# Recognizing the strand and hydrophobic loop of a serine O-acetyltransferase

## The starting design on its target

The target is serine O-acetyltransferase from Pseudomonadota, an enzyme of cysteine biosynthesis; the chain shown may be only one domain of it.

Target sequence: MNFLLFGIEIAVTCKIGPGLFFPHTHGTVIGAYRIGSNAVIYQGVTVGARDLDFTYDEEHRPVLGDDIILGAGSKVLGGINVGNGVVVAANAVLLMSVPDHCTVGGVPAKILKKRVNEA

The binder is a minibinder of 93 residues.

Starting binder sequence: SSFRKKLLEGVKNVAEAIISSFKNIKDKKSDVKVEKKDGKYRVTMTISLTFKDGKTEEFTPFAFDVSEDDPNNSLKIEGDDFEKLMEYRKKYN

A model of the two together, with the target as the first chain:
Amino acid sequence: MNFLLFGIEIAVTCKIGPGLFFPHTHGTVIGAYRIGSNAVIYQGVTVGARDLDFTYDEEHRPVLGDDIILGAGSKVLGGINVGNGVVVAANAVLLMSVPDHCTVGGVPAKILKKRVNEA
Amino acid sequence: SSFRKKLLEGVKNVAEAIISSFKNIKDKKSDVKVEKKDGKYRVTMTISLTFKDGKTEEFTPFAFDVSEDDPNNSLKIEGDDFEKLMEYRKKYN
């Protein structure tokens, strides 16, 4: 029953852009360095350092761009850069930087596809 | 204090990030209070939404204690009001 008592935790140092949306409100911990605009973050997501970290800097905490989608149960860990428009698939464990407009999935997460924006 | 100021800034940033996602409403506002009590800080946030038909709903998604000696100081969003607030976000874009 513990998961019914937990909502969302967000590090007080995390800088978050406008438009933040949580489609479901359970079991998410956000300890990123920065998150851009229009983030969509599903339930059971962890964003933070790979190891115990009290510095809250870019070397240990993820920097996430604009228009990201973090699928349910996904983990985004370490001092990595996640580009704009990245989709992290459900239950993925992302441990490496990702360019803009990629979809990543798996454990450890890999790039599954890259969208090419047409002019 | 420096801790109280940083805590207030963080809570306000999260509040603004969340309420800015509500775009198809008449009005939106938040009020954040941080009070020191027995060596801990009590954080309370109220969000008020006014819809285009003039109806107003009020939510208290944050009401929790934070201690200065906790190295992992995080805002805790819990309870039915945060879930209800996000359900309204789905409904009103």

All structures and outcomes here are computed, not measured: each effect comes from a prediction model's score for the interface, and no experiment has confirmed it.

In the starting model, the binder met the target with three elements and a loop. Helix 1 ran beside the target's I10 and its I16–L20 loop, with binder N13 and S20 hydrogen-bonding to the target backbone and binder A17 resting closely against I16 and L20. Strand 5 paired with the target strand at I8 and I10. Helix 2 covered the target's F21, F22 and P23, and the loop at binder P71 and N72 reached F54 and Y56.

## Helix 1, the loop and helix 2

Trial 1 combined N13Y and S20P, both in helix 1. The pair scored far below the starting design, which remained the best design so far. N13 had hydrogen-bonded to the backbone of target I16, and S20 to that of G19 while touching P18. The model found no dependable placement for the variant, so its new contacts cannot be read. Proline has no hydroxyl to replace serine's hydrogen bond, which may have contributed, but the two effects cannot be separated.

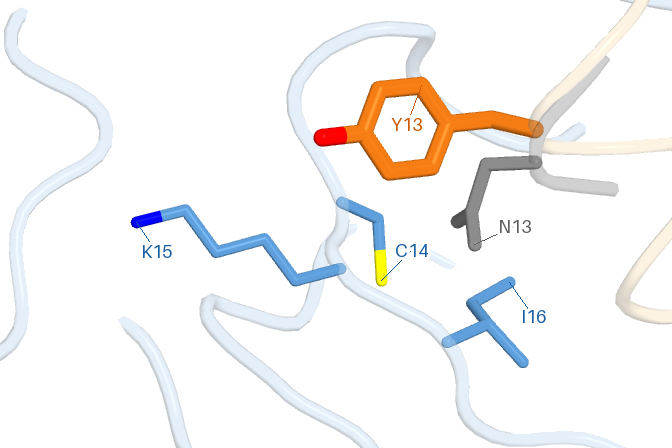
N13Y in helix 1 of the binder, near target C14, K15 and I16, with the old side chain in gray, the new one in orange and the target in blue. In every panel, a dashed line is a polar contact in that particular model; the description keeps to bonds found in a majority of the models.

Trial 2 paired P71V in the loop with R89W in helix 2. The calculation disfavored it, and neither replacement was kept. V71 still touched target F54, as proline had, and W89 still touched F21, as arginine had. What disappeared was the contact between neighboring binder N72 and F54. That loss may be part of the cause, though the trial does not show which replacement produced it.

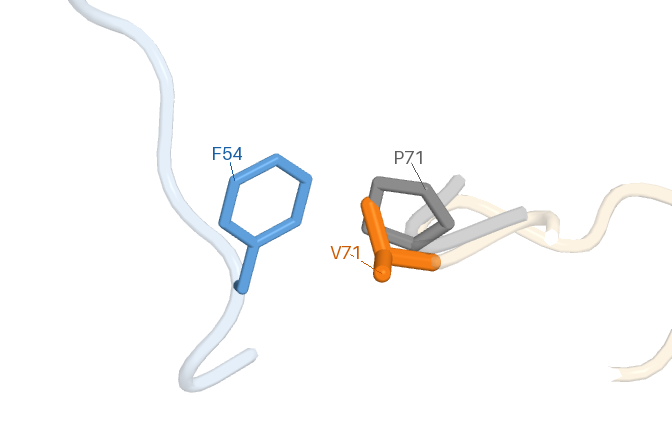
P71V in the binder loop, facing target F54.

Trial 3 brought together G10N and N13S in helix 1 and F82W in helix 2. The combination was predicted to diminish binding severely, and the best design so far stood. G10 had only approached target V12, N13 had held the I16 backbone, and F82 had sat against I8, F22 and T25. The variant had no reliable predicted placement. Tryptophan's extra bulk may have been hard to fit among those residues, but three simultaneous changes leave the cause open.

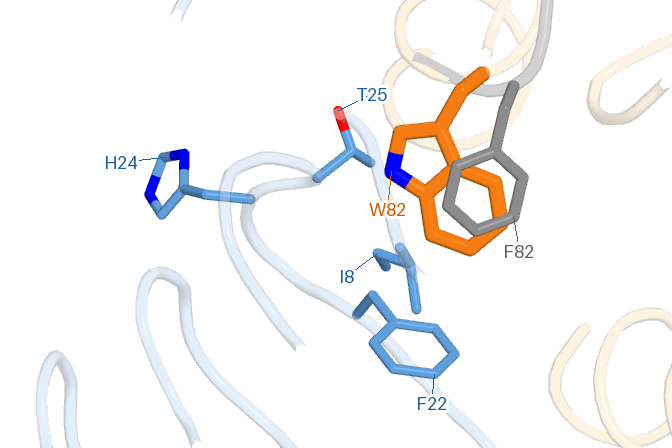
F82W in helix 2, laid onto the earlier design's pose, with target I8, F22, H24 and T25.

Trial 4 joined L75Y in strand 5 to R89F in helix 2. It scored far below the best design so far and was set aside. L75 had paired with target I10 through the backbone while its side chain lay against V12; R89 had touched F21. Again the model could not settle the complex. Tyrosine puts a polar hydroxyl where leucine was wholly hydrophobic, a possible handicap, but R89F may equally have mattered.

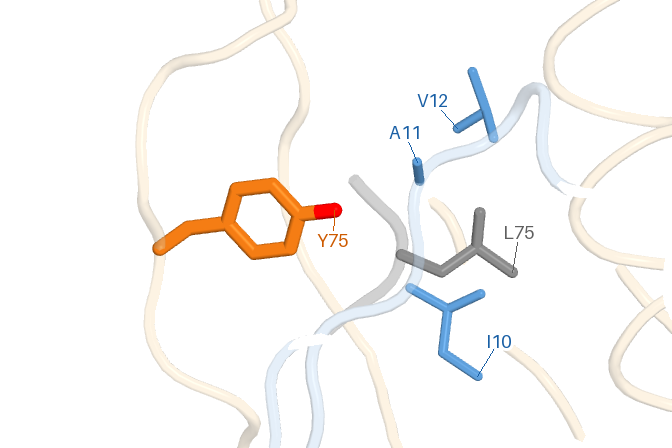
L75Y in strand 5, laid onto the earlier design's pose, with target I10, A11 and V12.

Trial 5 made neighboring replacements in helix 1, A17V and I18R. They were strongly disfavored by the calculation, so the starting residues stayed. A17 had fitted against target I16 and L20, its backbone hydrogen-bonded to G19 and L20, while I18 had come near L20. No trustworthy arrangement emerged for the variant. Valine is bulkier than alanine, and arginine brings charge toward a hydrophobic residue; either could have hurt.

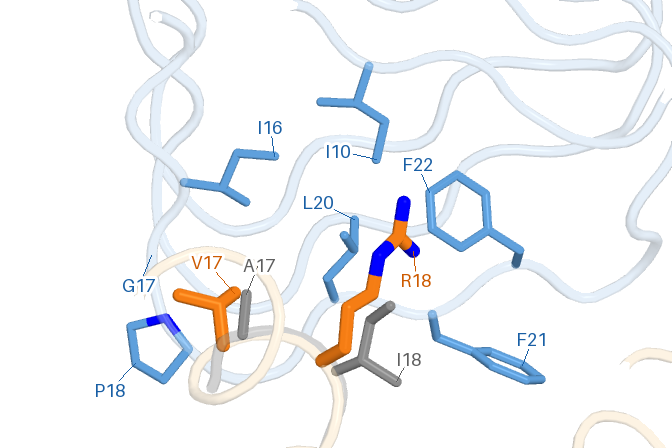
A17V and I18R in helix 1, laid onto the earlier design's pose, with target I10, I16, G17, P18, L20, F21 and F22.

## Strand 5 and its neighbors

Trial 6 made a single replacement in strand 5, S74Y. It was predicted to boost binding, and became the best design so far. Serine had only come near target E9 through V12. Tyrosine rested against E9, I10, A11, V29, G31 and Y56, and formed a hydrogen bond with R61. The likeliest reason is size: a larger side chain can cover target surface that serine leaves open.

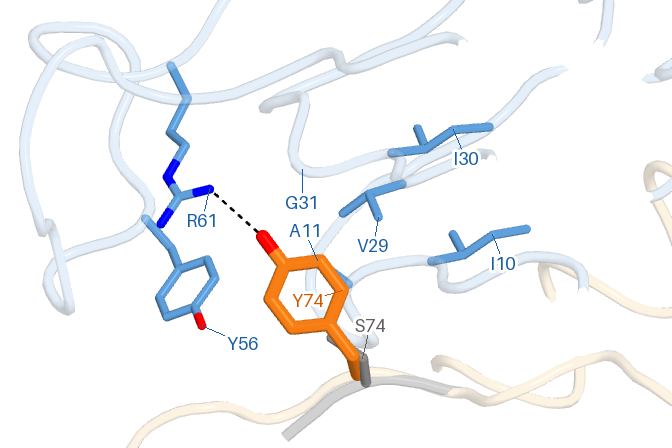
S74Y in strand 5, among target I10, A11, V29, I30, G31, Y56 and R61.

Trial 7 returned to helix 1 with A17L alone. The score fell far below that of the best design so far, which was retained. Alanine had lain against target I16 and L20, with backbone hydrogen bonds to G19 and L20, whereas the leucine variant gave no placement to rely on. With nothing else changed, the loss belongs to this replacement, and leucine's greater bulk at a close contact is a reasonable explanation.

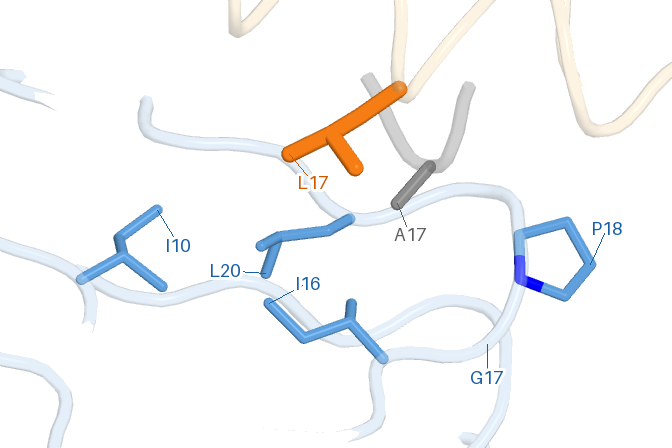
A17L in helix 1, beside target I10, I16, G17, P18 and L20.

Trial 8 paired L75M with E78N, both in strand 5. The calculation favored the pair, and both were carried forward. M75 kept leucine's backbone pairing with target I10 and its side-chain contacts with I10 and V12. E78 had hovered near L5, F6 and G7; N78 came near only F6. Removing a negative charge beside hydrophobic residues may have helped, but the contacts do not settle which replacement mattered.

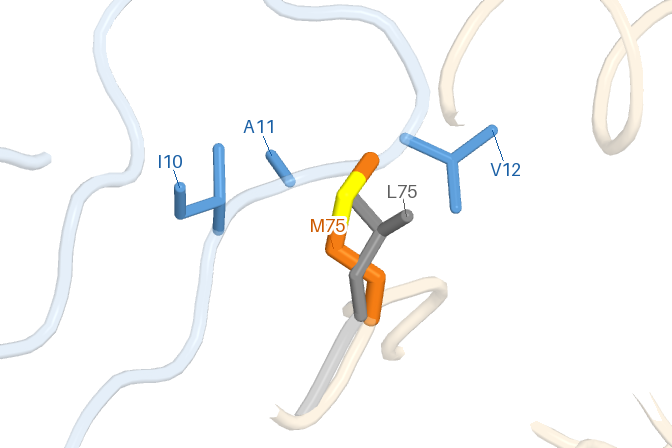
L75M in strand 5, next to target I10, A11 and V12.

Trial 9 combined R4F in helix 1, V66I in strand 4 and F82M in helix 2. It scored above the previous best, and all three replacements were kept. Residue 4 touched no target residue before or after, and I66 merely approached target V12. M82 gave up phenylalanine's contacts with I8 and F22 but held the one with T25. Nearby, the binder's G79 backbone gained a hydrogen bond to T25, and D80 gained one to H26. These polar contacts may have repaid the lost hydrophobic ones, though the gain cannot be assigned to any single change.

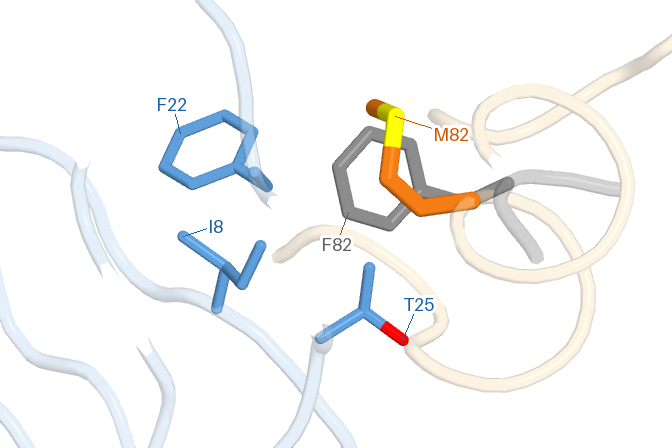
F82M in helix 2, with target I8, F22 and T25.

## Helix 1, strand 5 and the loop between elements

Trial 10 tested V14I, alone in helix 1. It was predicted to diminish binding and was not adopted. Isoleucine kept valine's contact with target I10, but contacts elsewhere vanished: the P71 backbone's hydrogen bond to Y56, N73 against V12, and Y74 against Y56. The slightly larger side chain may have shifted the binder, although the contacts do not show how.

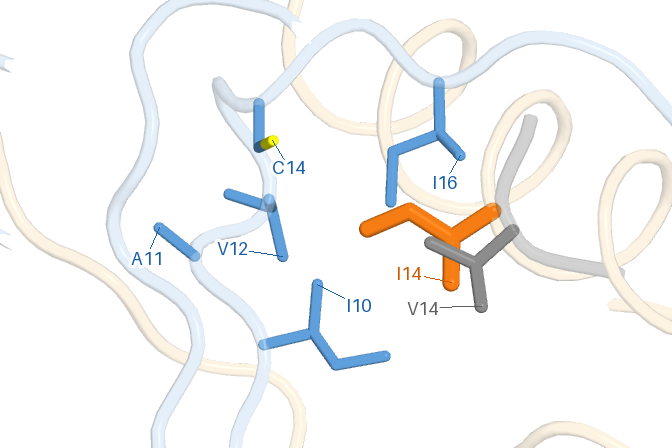
V14I in helix 1, near target I10, A11, V12, C14 and I16.

Trial 11 changed only strand 5, with M75Y. The calculation disfavored it, and methionine stayed. Tyrosine preserved the backbone pairing with target I10 and the contacts with I10 and V12, then added A11 and a hydrogen bond to the V12 backbone. These contacts do not explain the lower score; they show that a fuller contact list need not mean stronger predicted binding.

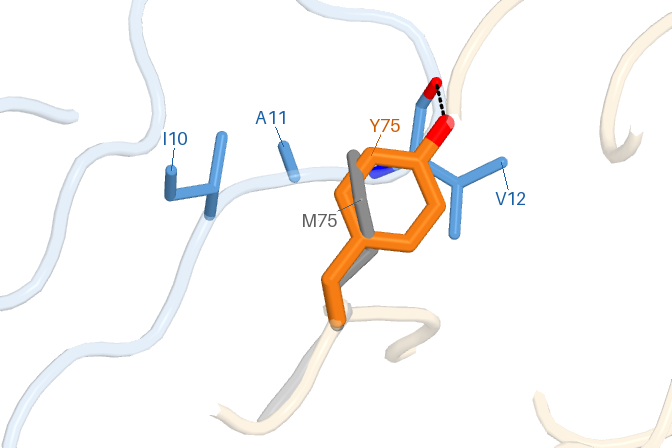
M75Y in strand 5, with target I10, A11 and V12.

Trial 12 placed N72D in the loop. The score was essentially unchanged, so the best design so far kept its asparagine. By this stage N72 was only loosely near target F54 and Y56, and aspartate sat much the same way. With so little contact to alter, even a new negative charge might be expected to count for little.

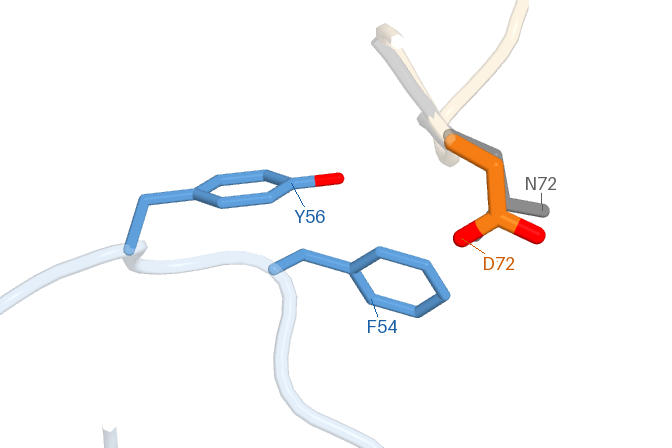
N72D in the loop, close to target F54 and Y56.

Trial 13 joined N13E in helix 1, I66L in strand 4 and R89V in helix 2. The set scored far below the best design so far, and none of it was retained. E13 came near target C14, K15 and I16 but lost asparagine's hydrogen bond to the I16 backbone. L66 stayed near V12 and V89 still touched F21, while I18 no longer met L20. The lost hydrogen bond may have contributed, but the replacements were not tested apart.

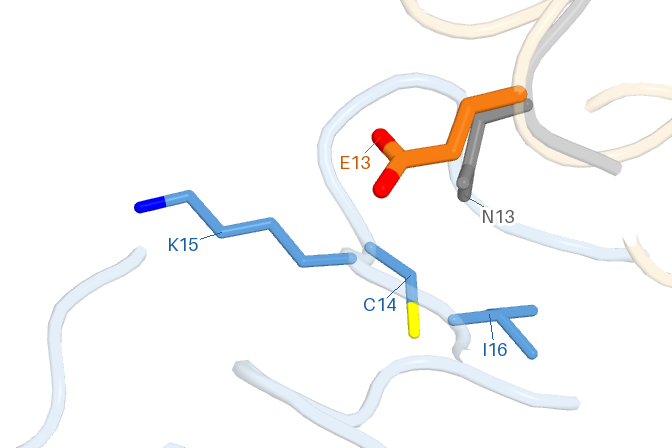
N13E in helix 1, facing target C14, K15 and I16.

Trial 14 replaced a charged residue of helix 1 with a hydrophobic one, K6L. It made no real difference to the score, and lysine remained. K6 had only skirted target V12 and T13; L6 settled against both. Leucine's hydrophobic side chain suits V12, yet the added contact brought no predicted benefit.

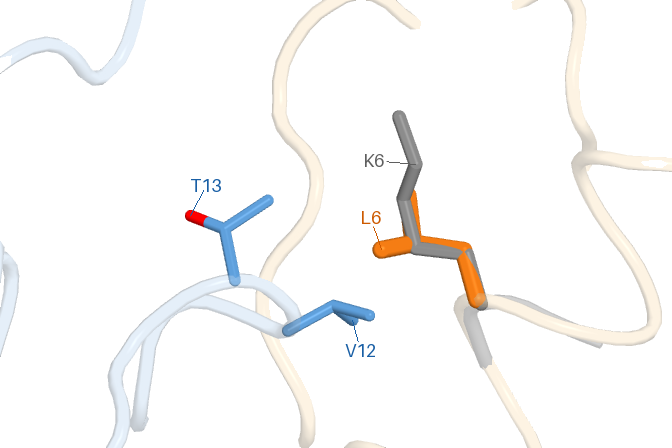
K6L in helix 1, beside target V12 and T13.

## Helix 2 and the ends of the interface

Trial 15 tested E83H in helix 2. It scored level with the best design so far and was not carried forward. Both side chains lay against target T25. Around them, M82 gained a contact with F22, while K90 lost its contact with P23 and its hydrogen bond to the P23 backbone. Gain and loss may have roughly cancelled.

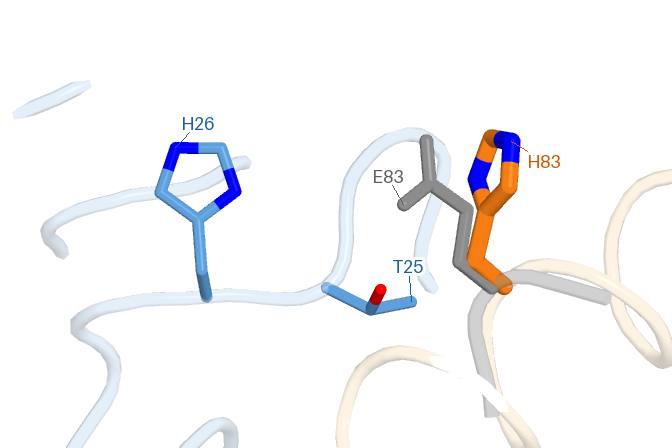
E83H in helix 2, near target T25 and H26.

Trial 16 combined V14I in helix 1 with M75F in strand 5. The calculation saw no meaningful change, and the existing residues were kept. I14 still met target I10. F75 retained the backbone pairing with I10 and the contact with V12, but its side chain no longer rested on I10, and I18 lost L20. The contacts do not explain why V14I cost nothing here after scoring lower alone.

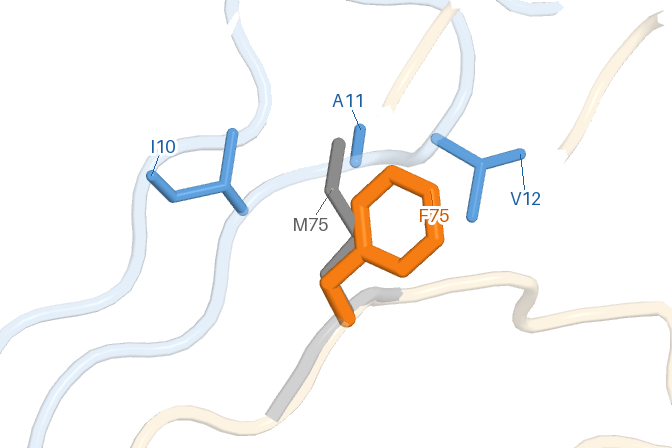
M75F in strand 5, with target I10, A11 and V12.

Trial 17 exchanged the strand 5 tyrosine for a smaller hydrophobic residue, Y74V. Predicted binding held about steady, and tyrosine stayed in the best design so far. Valine kept contacts with target E9 and I10 but lost those with A11, V29, G31 and Y56 and the hydrogen bond to R61. The P71 backbone also lost its bond to Y56. Tyrosine's wider reach therefore was not essential to the score, and valine's hydrophobic contact may have been enough.

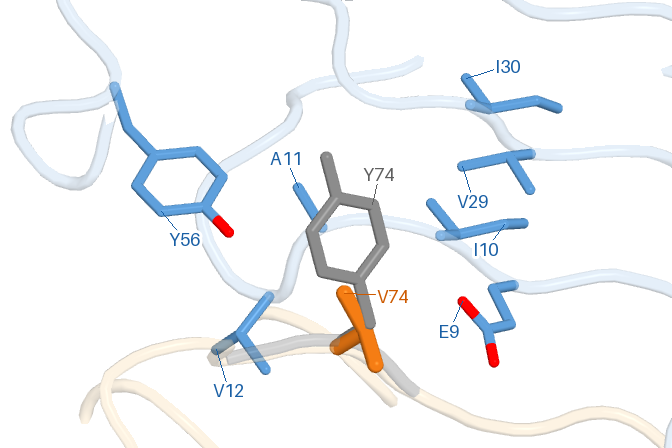
Y74V in strand 5, among target E9, I10, A11, V12, V29, I30 and Y56.

Trial 18 paired N13H in helix 1 with N78L in strand 5. It was predicted to diminish binding greatly, so both asparagines remained. H13 kept the hydrogen bond to the I16 backbone and added contacts with target K15 and I16; L78 came near F6. Elsewhere, I18 lost L20 and D80 lost its hydrogen bond to H26. Those losses may have contributed, but the pairing hides which replacement was responsible.

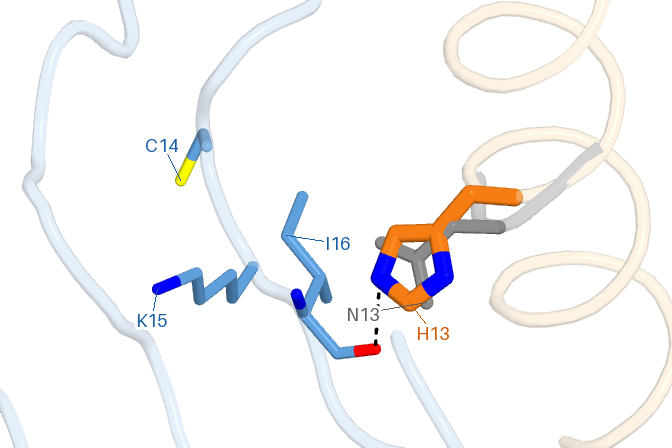
N13H in helix 1, with target C14, K15 and I16.

## The completed complex

The overall best was the design that emerged from trial 9, carrying R4F, V66I, S74Y, L75M, E78N and F82M. It is predicted to bind far better than the starting design, and the model places its interface with confidence.

Final binder sequence: SSFFKKLLEGVKNVAEAIISSFKNIKDKKSDVKVEKKDGKYRVTMTISLTFKDGKTEEFTPFAFDISEDDPNNYMKINGDDMEKLMEYRKKYN

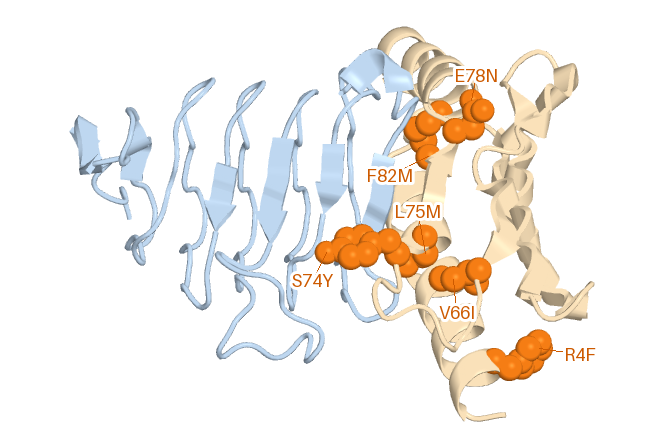
The whole final complex, with the target in pale blue, the binder in pale orange and the side chains that differ from the start as orange spheres.

## What this target wants from a binder

The predictions favor a small, closely fitted helix against the target's I16–L20 loop. Alanine at binder position 17 is the clearest requirement: leucine alone was heavily penalized, and valine failed alongside I18R. Asparagine at 13 is also favored, since tyrosine, serine, glutamate and histidine all appeared in poorly scoring combinations, though none was tested alone. Serine at 20 supplies a hydrogen bond to the G19 backbone; proline there failed only in company with N13Y.

Along the target strand, position 74 favors a side chain larger than serine that can lie against E9 and I10; tyrosine and valine scored alike. Position 75 should preserve the backbone pairing with I10 and offer a hydrophobic side chain toward V12. Methionine served well, phenylalanine was tolerated alongside V14I, and tyrosine is best avoided. Valine at 14 is the safer choice, although isoleucine's penalty did not recur with M75F.

Near F21, F22 and T25, methionine at 82 belonged to a favored combination and tryptophan to a poor one. Arginine at 89 is worth keeping provisionally, because every replacement there came in a losing combination. Positions 6, 72 and 83 tolerated the single changes tried, leaving room for other design needs. Above all, the predictions favor preserving the fit of the whole interface over simply adding contacts.